A protein surface that mixes lysines with acidic side chains poses an awkward chemical problem: a binder must displace water from charges of both signs and compensate for its loss. The site considered here, a helix and neighbouring strand of a bacterial stress-response A/B barrel domain-containing protein, presented such a surface to an antibody Fv.

Target sequence: MLETGPVGKVRNACKRCKIGLEMLVHIVCWKYTPETTPAQREEHIARLRVLPNIIPNIVSFEVGADVLHLERSFDTGLVVKYPDRADLDLYTDHPEHQKVAALGKEIADKVVSVDFFV

Starting Fv: VH: QVQLQQSGPRLVRPSQTLSLTCAISGDSVSSSSSLWSWIRQSPSRGLEWLGRTYYGYPWKNDYAVSVKSRITVNPDTSRNQFTLQLNSVTPEDTALYYCARGSEIDNTFSYVRLDYWGQGTLVTVSS VL: QSALTQPASVSGSPGQSITISCTGTSSDKVDFDYVNWYQQHPDKAPKVLLYEVSKRPSGVSSRFSGSKSGNTASLTISGLQAEDQADYHCSSRLKKHQFVFGGGTKLTVL

Backbone model:
């Protein structure tokens, strides 16, 4: 814990960083339909990548196309970290996320997810 | 709790349009997790899925191939309802018509369970 | 002519187990990961009984179970009771935006 002056800003950040705050990890994988074009896949990823610029309180955000192309592989993966469940709920219910989620639903054959604390 | 209340004429003449309305309470027609369906039932064909509408930014429709050229399903957000129109009906369209809410199972605007149903409307197509 | 075939009727005595089959034709592309079962009592709308082959909604008795093998899904009712007398319908999807019901099975409890 940093000892800080009267400002308190570093104190607050150090308290959060140093006490091992539990984080919520959100993982989503999409398998697209055979009719989904490469351009649609690229648009979906691009629109997902905009969301952390719009939606607050996202600790980390990674999305990309699968590179191994195994029989068990999905096509696009997303990993997001939030400080807590409330921030996941804010992300989930955000109007701009709902628009991108609807695009993903429309072009996918299968979507799977897992949410867990670390 | 979710309730679906149907209304509409029960007798329609051949070549005319069958029109039914399903009023929703306890949910919004524009809910992003719900897909709103019409199904009919007859002794000769059993249950037959006809089509649905859902809000996928924008509104979307899916229609059964057998009726695709004649069917329209529309939401009405101001009245919180959705409608069925089936054009150019024949006596073979005589059936018990149901509206139903589909709750998403696989999160792809595709597979649902039909968890709430309207009371049913028996529509007879006859001169 | 449905892509899903069910027996027209089955019967059983109280306490027995019965199974209702739902079989796809070889020419149809039914997705048996997406089978639902609906129960329909006389003069009432259908009610979801099982979804995703074997999952039970809240309030559905564990006497109702589902399975699939190959091109067939099955609904099993154990410990048959008089109130189980109803019509039973399977459903699935042909493709992402096309859905089908089986022809229905009338269960009689004797």
């Amino acid at each position: 814990m940093l000892e800080t002056g009267p400002v308190g800003k570093v104190r607050n950040a150090c308290k959060r960083c140093k006490i091992g705050l539990e984080m919520l990890v959100h993982i989503v994988c999409w398998k697209y339909t055979p009719e989904t074009t490469p351009a649609q896949r690229e648009e979906h990823i691009a629109r997902l990548r905009v969301l952390p610029n719009i939606i607050p309180n996202i600790v980390s955000f990674e999305v990309g196309a699968d590179v191994l192309h195994l029989e068990r592989s999905f096509d696009t993966g997303l990993v997001v970290k939030y400080p807590d469940r409330a921030d996941l709920d804010l992300y989930t219910d955000h109007p701009e996320h709902q628009k991108v989620a609807a695009l993903g639903k429309e072009i996918a054959d299968k979507v799977v997810s897992v949410d867990f604390f670390v | 709790q979710v309730q679906l209340q149907q209304s509409g004429p029960r007798l329609v003449r051949p070549s005319q349009t069958l029109s039914l309305t399903c009023a929703i309470s306890g949910d919004s027609v524009s809910s992003s997790s719900s897909l709103w369906s019409w199904i009919r039932q007859s002794p000769s064909r059993g249950l037959e899925w006809l089509g649905r509408t859902y809000y996928g930014y924008p509104w979307k429709n899916d229609y059964a191939v057998s009726v695709k050229s004649r069917i329209t399903v529309n939401p009405d957000t101001s009245r919180n309802q959705f409608t069925l129109q089936l054009n150019s009906v024949t006596p073979e369209d005589t059936a018990l018509y149901y509206c139903a809410r589909g709750s998403e199972i696989d999160n792809t605007f595709s597979y649902v369970r039909l968890d709430y149903w309207g009371q049913g409307t028996l529509v007879t197509v006859s001169s | 002519q449905s892509a899903l075939t069910q027996p027209a009727s089955v019967s059983g005595s109280p306490g027995q187990s019965i199974t209702i089959s739902c079989t796809g034709t070889s020419s149809d592309k039914v997705d048996f990961d997406y089978v639902n079962w609906y129960q329909q009592h006389p003069d009432k709308a259908p009610k979801v009984l099982l979804y995703e082959v074997s999952k039970r909604p809240s309030g559905v008795s564990s006497r109702f179970s589902g399975s699939k093998s190959g091109n067939t899904a099955s609904l099993t009712i154990s410990g048959l009771q008089a109130e189980d007398q109803a019509d039973y319908h399977c459903s699935s999807r042909l493709k992402k935006h096309q859905f089908v019901f089986g022809g229905g099975t009338k269960l009689t409890v004797l």

All structures and binding outcomes were computed predictions, and none was measured. Binder residues are marked VH or VL and numbered sequentially along each chain; unmarked residues belong to the target. Each round was compared with the parent, the best design up to that point.

## Round 1: VH E104→Y

VH E104→Y was evaluated for its effect on binding, and the prediction was strongly unfavorable. This CDR-H3 glutamate had lain against target K105 and formed a salt bridge with it, whereas tyrosine found no stable contact. The Fv shifted, gaining backbone hydrogen bonds to D109 and V111 but losing contacts with A102 and A108.

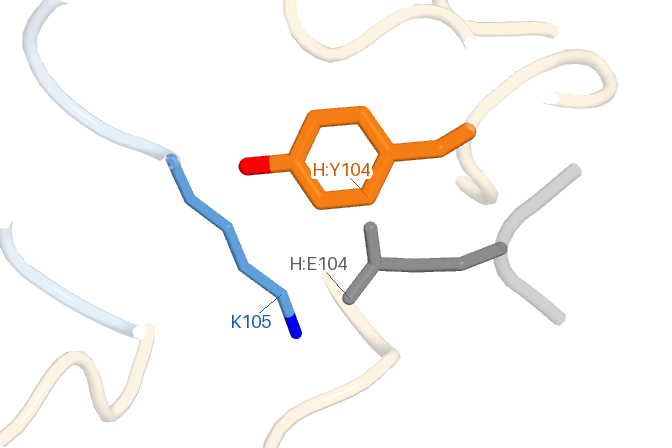
VH E104→Y beside target K105, with the old side chain gray, the new one orange and the target blue. Dashes in these pictures mark polar contacts in a single prediction; the description keeps to bonds found in a majority of the models.

## Round 2: VH E104→M

What VH E104→M produced was tighter predicted binding, and it was carried forward. Methionine also gave up the salt bridge but stayed against K105, suggesting that a flexible nonpolar chain suited the lysine's hydrocarbon stem. Nearby, VH D106 gained contact with K110 and a backbone hydrogen bond with V111, although VH N107 and VL K96 lost their bonds to K105.

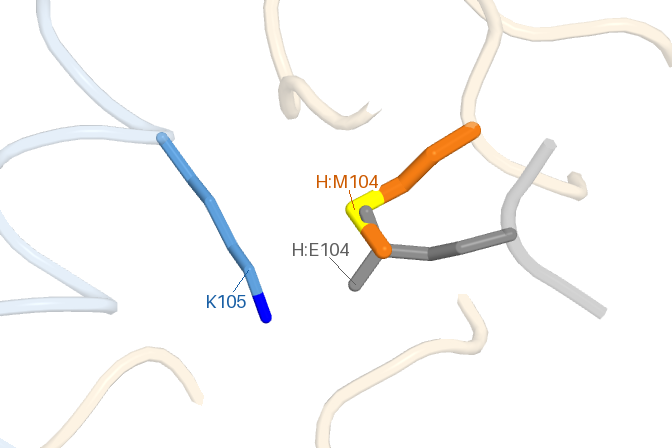
VH E104→M beside target K105.

## Round 3: VL H97→Q

In silico, VL H97→Q lowered affinity sharply. The CDR-L3 histidine had only grazed target E106, yet with glutamine the Fv could not be placed reliably. So marginal a contact did not explain the loss.

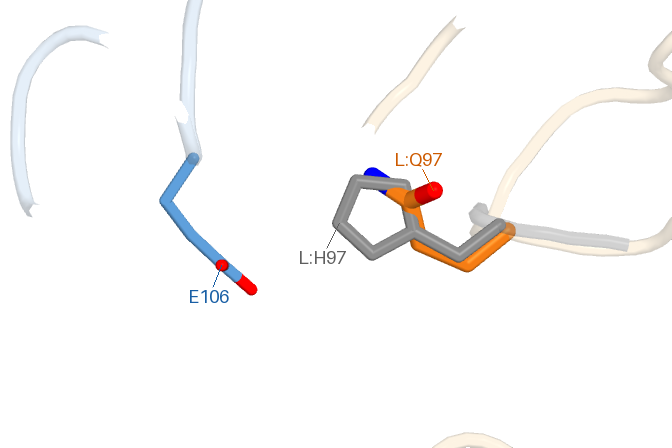
VL H97→Q near target E106, with the variant overlaid on the parent's pose.

## Round 4: VH F109→I

Given VH F109→I, the Fv was expected to bind far worse. The phenylalanine had covered A102, K105 and E106 on the target helix. Isoleucine kept the backbone hydrogen bond with K105 but packed against E106 alone, probably because its short, branched side chain lacked the ring's reach. E106 also exchanged its hydrogen bond from VH Y54 for a salt bridge with VH K60.

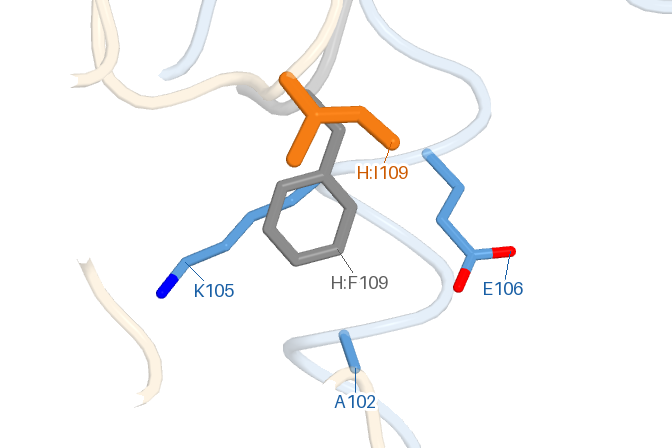
VH F109→I with target A102, K105 and E106.

## Round 5: VH D106→T

In the VH D106→T variant, the modelled hold on the target was stronger, and this design became the parent. Threonine preserved the aspartate's contacts with K110 and V111 and added a hydrogen bond to the backbone of D109. VH T108 also reached V111, consistent with a closer fit along the strand.

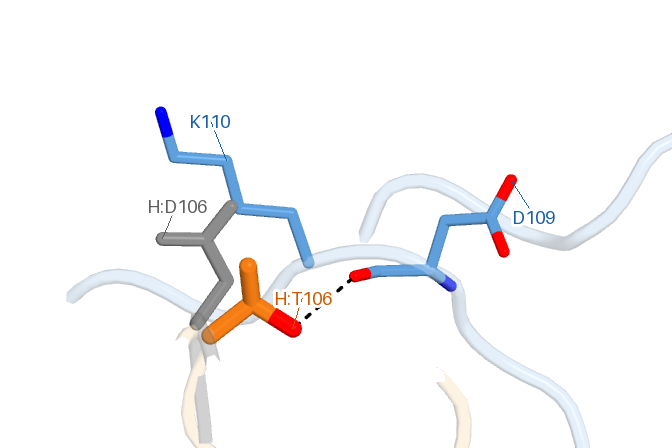
VH D106→T with target D109 and K110.

## Round 6: VH T106→A

In the VH T106→A variant, predicted recognition was poorer. Alanine retained the K110 and V111 contacts but had no hydroxyl to offer the D109 backbone. VH N107 and VH T108 also lost hydrogen bonds to the target backbone, so the threonine may have helped to position its neighbours.

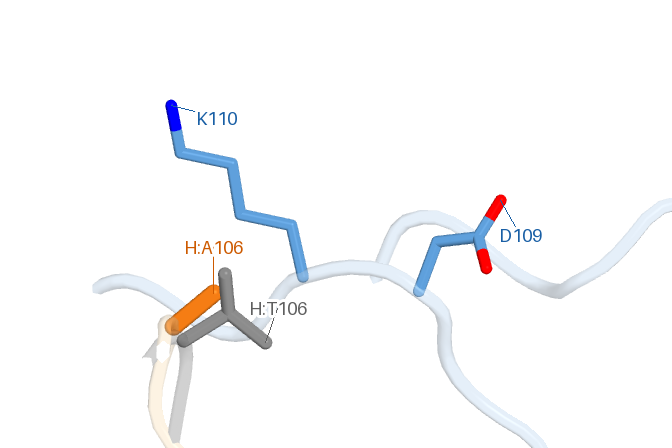
VH T106→A with target D109 and K110.

## Round 7: VH T108→W

When VH T108→W was evaluated, the computed effect on binding was highly unfavorable. The threonine had nestled among K105, A108, D109, K110 and V111, hydrogen bonding to the backbones of A108 and D109. Tryptophan yielded no dependable binding pose, plausibly because its indole was too large for this junction of helix and strand.

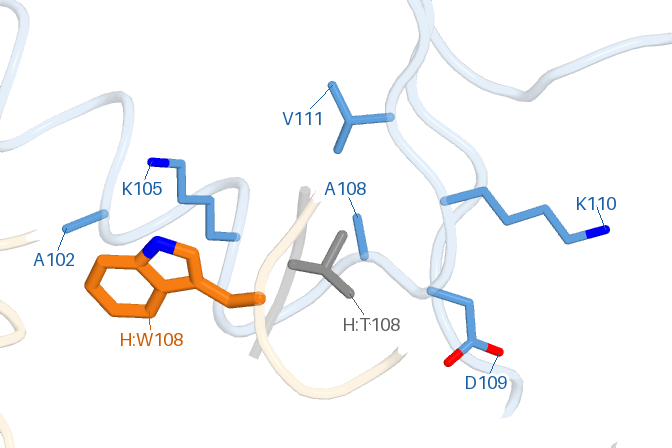
VH T108→W with target A102, K105, A108, D109, K110 and V111.

## Round 8: VH N107→L

VH N107→L produced much weaker predicted binding. The asparagine had hydrogen bonded to the backbone of V111, whereas leucine merely brushed K105 and V111, and VH T108 lost its bond to A108. Since the two side chains are similar in size, the missing polar amide was the likely cause.

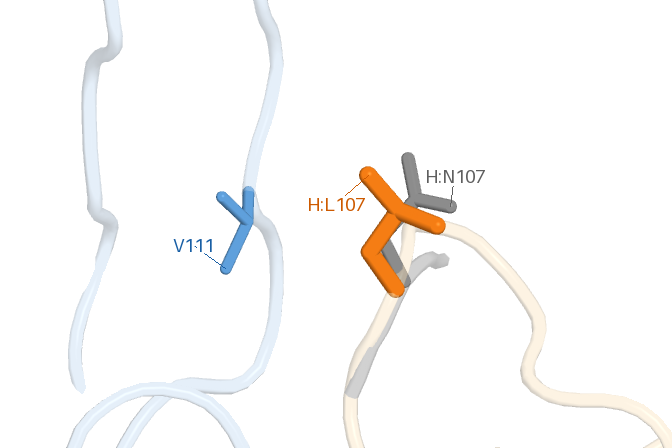
VH N107→L beside target V111.

## Round 9: VH F109→L

In silico, VH F109→L reduced affinity. Leucine kept the parent's contacts with K105 and E106, so these alone did not explain the result. As with isoleucine, however, E106 traded VH Y54 for VH K60, and here VH Y57 also left A102. The aromatic ring may have helped to seat CDR-H2 against the helix.

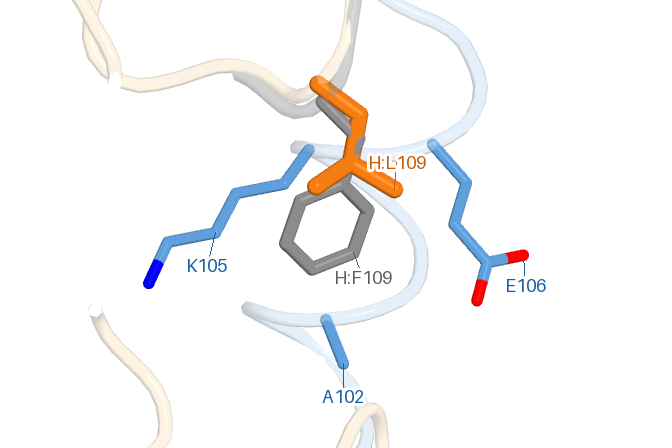
VH F109→L with target A102, K105 and E106.

## Round 10: VH T108→I

With VH T108→I, the Fv was predicted to bind far worse. Threonine's close fit and its bonds to the A108 and D109 backbones gave way to an uncertain pose. Isoleucine is branched like threonine but, like tryptophan, is larger and lacks the hydroxyl, suggesting that small size, hydrogen bonding or both mattered.

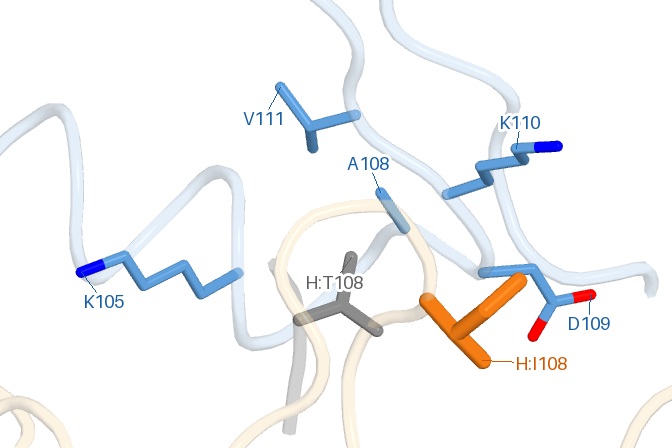
VH T108→I overlaid on the parent's pose, with target K105, A108, D109, K110 and V111.

## Round 11: VH Y54→D

In the VH Y54→D variant, the computed hold on the target was much weaker. The CDR-H2 tyrosine had hydrogen bonded to E106, and with aspartate no convincing complex emerged. The replacement probably both removed a donor and brought an unwelcome negative charge toward the glutamate.

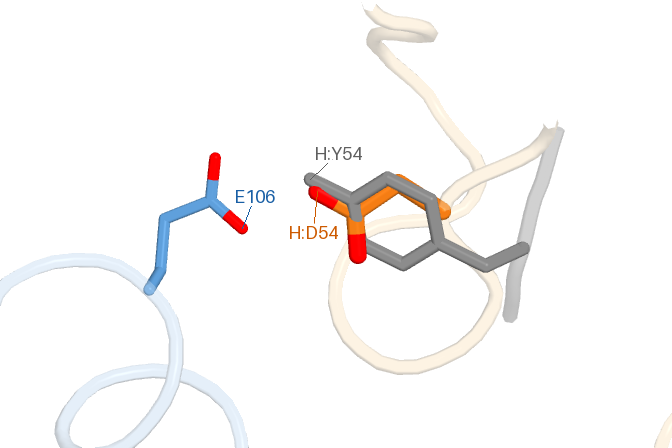
VH Y54→D near target E106, superimposed on the parent's pose.

## Round 12: VH T106→G

Modelled recognition was far poorer in the VH T106→G variant. Glycine kept only the backbone hydrogen bond with V111, losing both the bond to D109 and the K110 packing that alanine had preserved. That further loss, perhaps with added loop flexibility, could account for the heavier penalty.

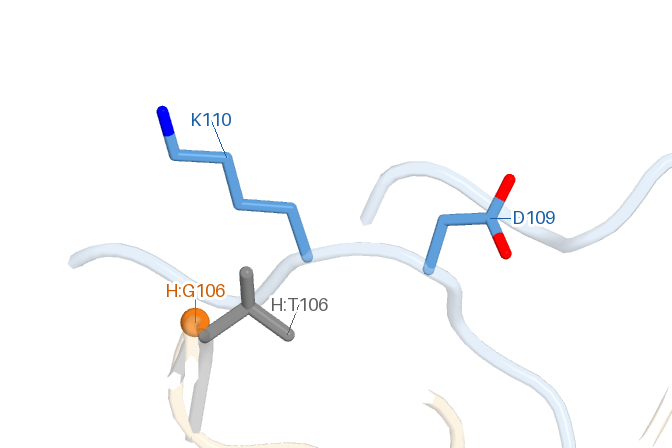
VH T106→G with target D109 and K110.

## Round 13: VH Y57→A

VH Y57→A was assessed, and the prediction for binding was unfavorable. This CDR-H2 tyrosine had rested across Q98, K99 and A102 and hydrogen bonded to Q98. Alanine touched only K99, presumably leaving too much of the helix uncovered.

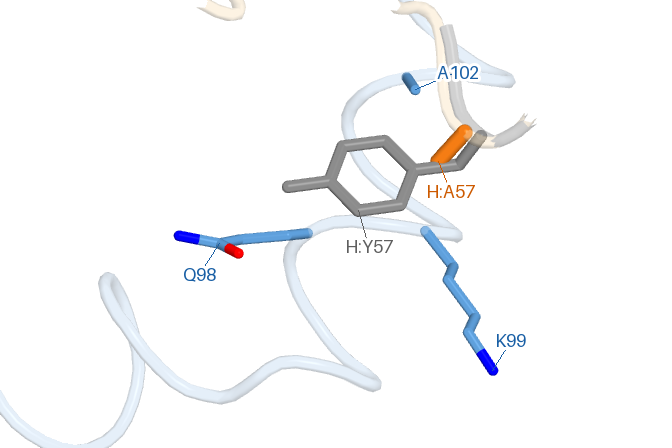
VH Y57→A with target Q98, K99 and A102.

## Round 14: VH Y111→H

What VH Y111→H produced was tighter modelled binding, and it was retained. Tyrosine had simply leaned on D109; histidine kept that contact and added a hydrogen bond, its smaller ring apparently placing a donor well. VH F109 regained A102, although VH T108 lost its bond to A108 and VL D31 approached the like-charged D109.

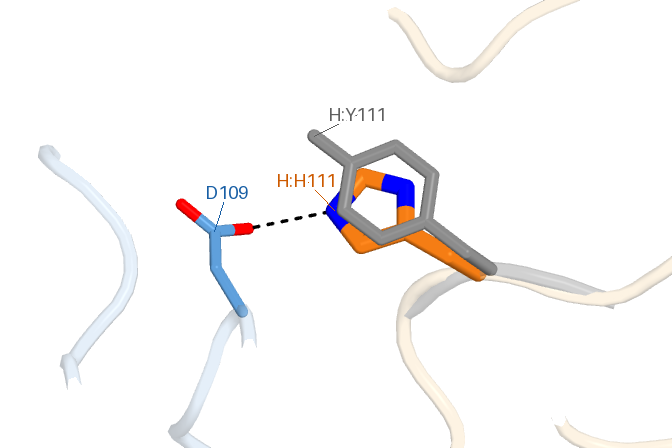
VH Y111→H beside target D109.

## The final design and the target's preferences

The best design combined VH E104→M, VH D106→T and VH Y111→H. It was predicted to bind far better than the starting Fv, with a confidently modelled interface.

Final Fv: VH: QVQLQQSGPRLVRPSQTLSLTCAISGDSVSSSSSLWSWIRQSPSRGLEWLGRTYYGYPWKNDYAVSVKSRITVNPDTSRNQFTLQLNSVTPEDTALYYCARGSMITNTFSHVRLDYWGQGTLVTVSS VL: QSALTQPASVSGSPGQSITISCTGTSSDKVDFDYVNWYQQHPDKAPKVLLYEVSKRPSGVSSRFSGSKSGNTASLTISGLQAEDQADYHCSSRLKKHQFVFGGGTKLTVL

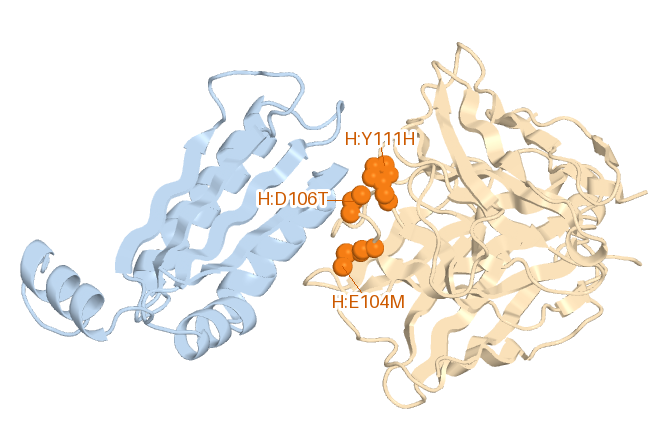
The final complex, with the target pale blue, the Fv pale orange and side chains that differ from the start as orange spheres.

The predictions favored broad side-chain coverage of the target helix: flexible, nonpolar VH M104 against K105, aromatic VH F109 across A102, K105 and E106, and the tyrosines VH Y54 and VH Y57 hydrogen bonding to E106 and Q98, respectively. Along the strand they favored compact polar residues, with VH T106 and VH T108 bonding to the backbone and VH H111 to D109. VH N107 and VL H97 were also best retained, although the former had no notable contact in the final model. Salt bridges from VL E52 to K110 and VL R93 to E35 were present but untested.

The predictions argued against tyrosine at VH 104, a trimmed side chain at VH 57 or VH 106, larger hydrophobic residues at VH 108, branched aliphatic ones at VH 107 or VH 109, and aspartate at VH 54. Despite the site's many charges, the favored replacements offered close packing and well-placed hydrogen bonds, and none formed a salt bridge of its own.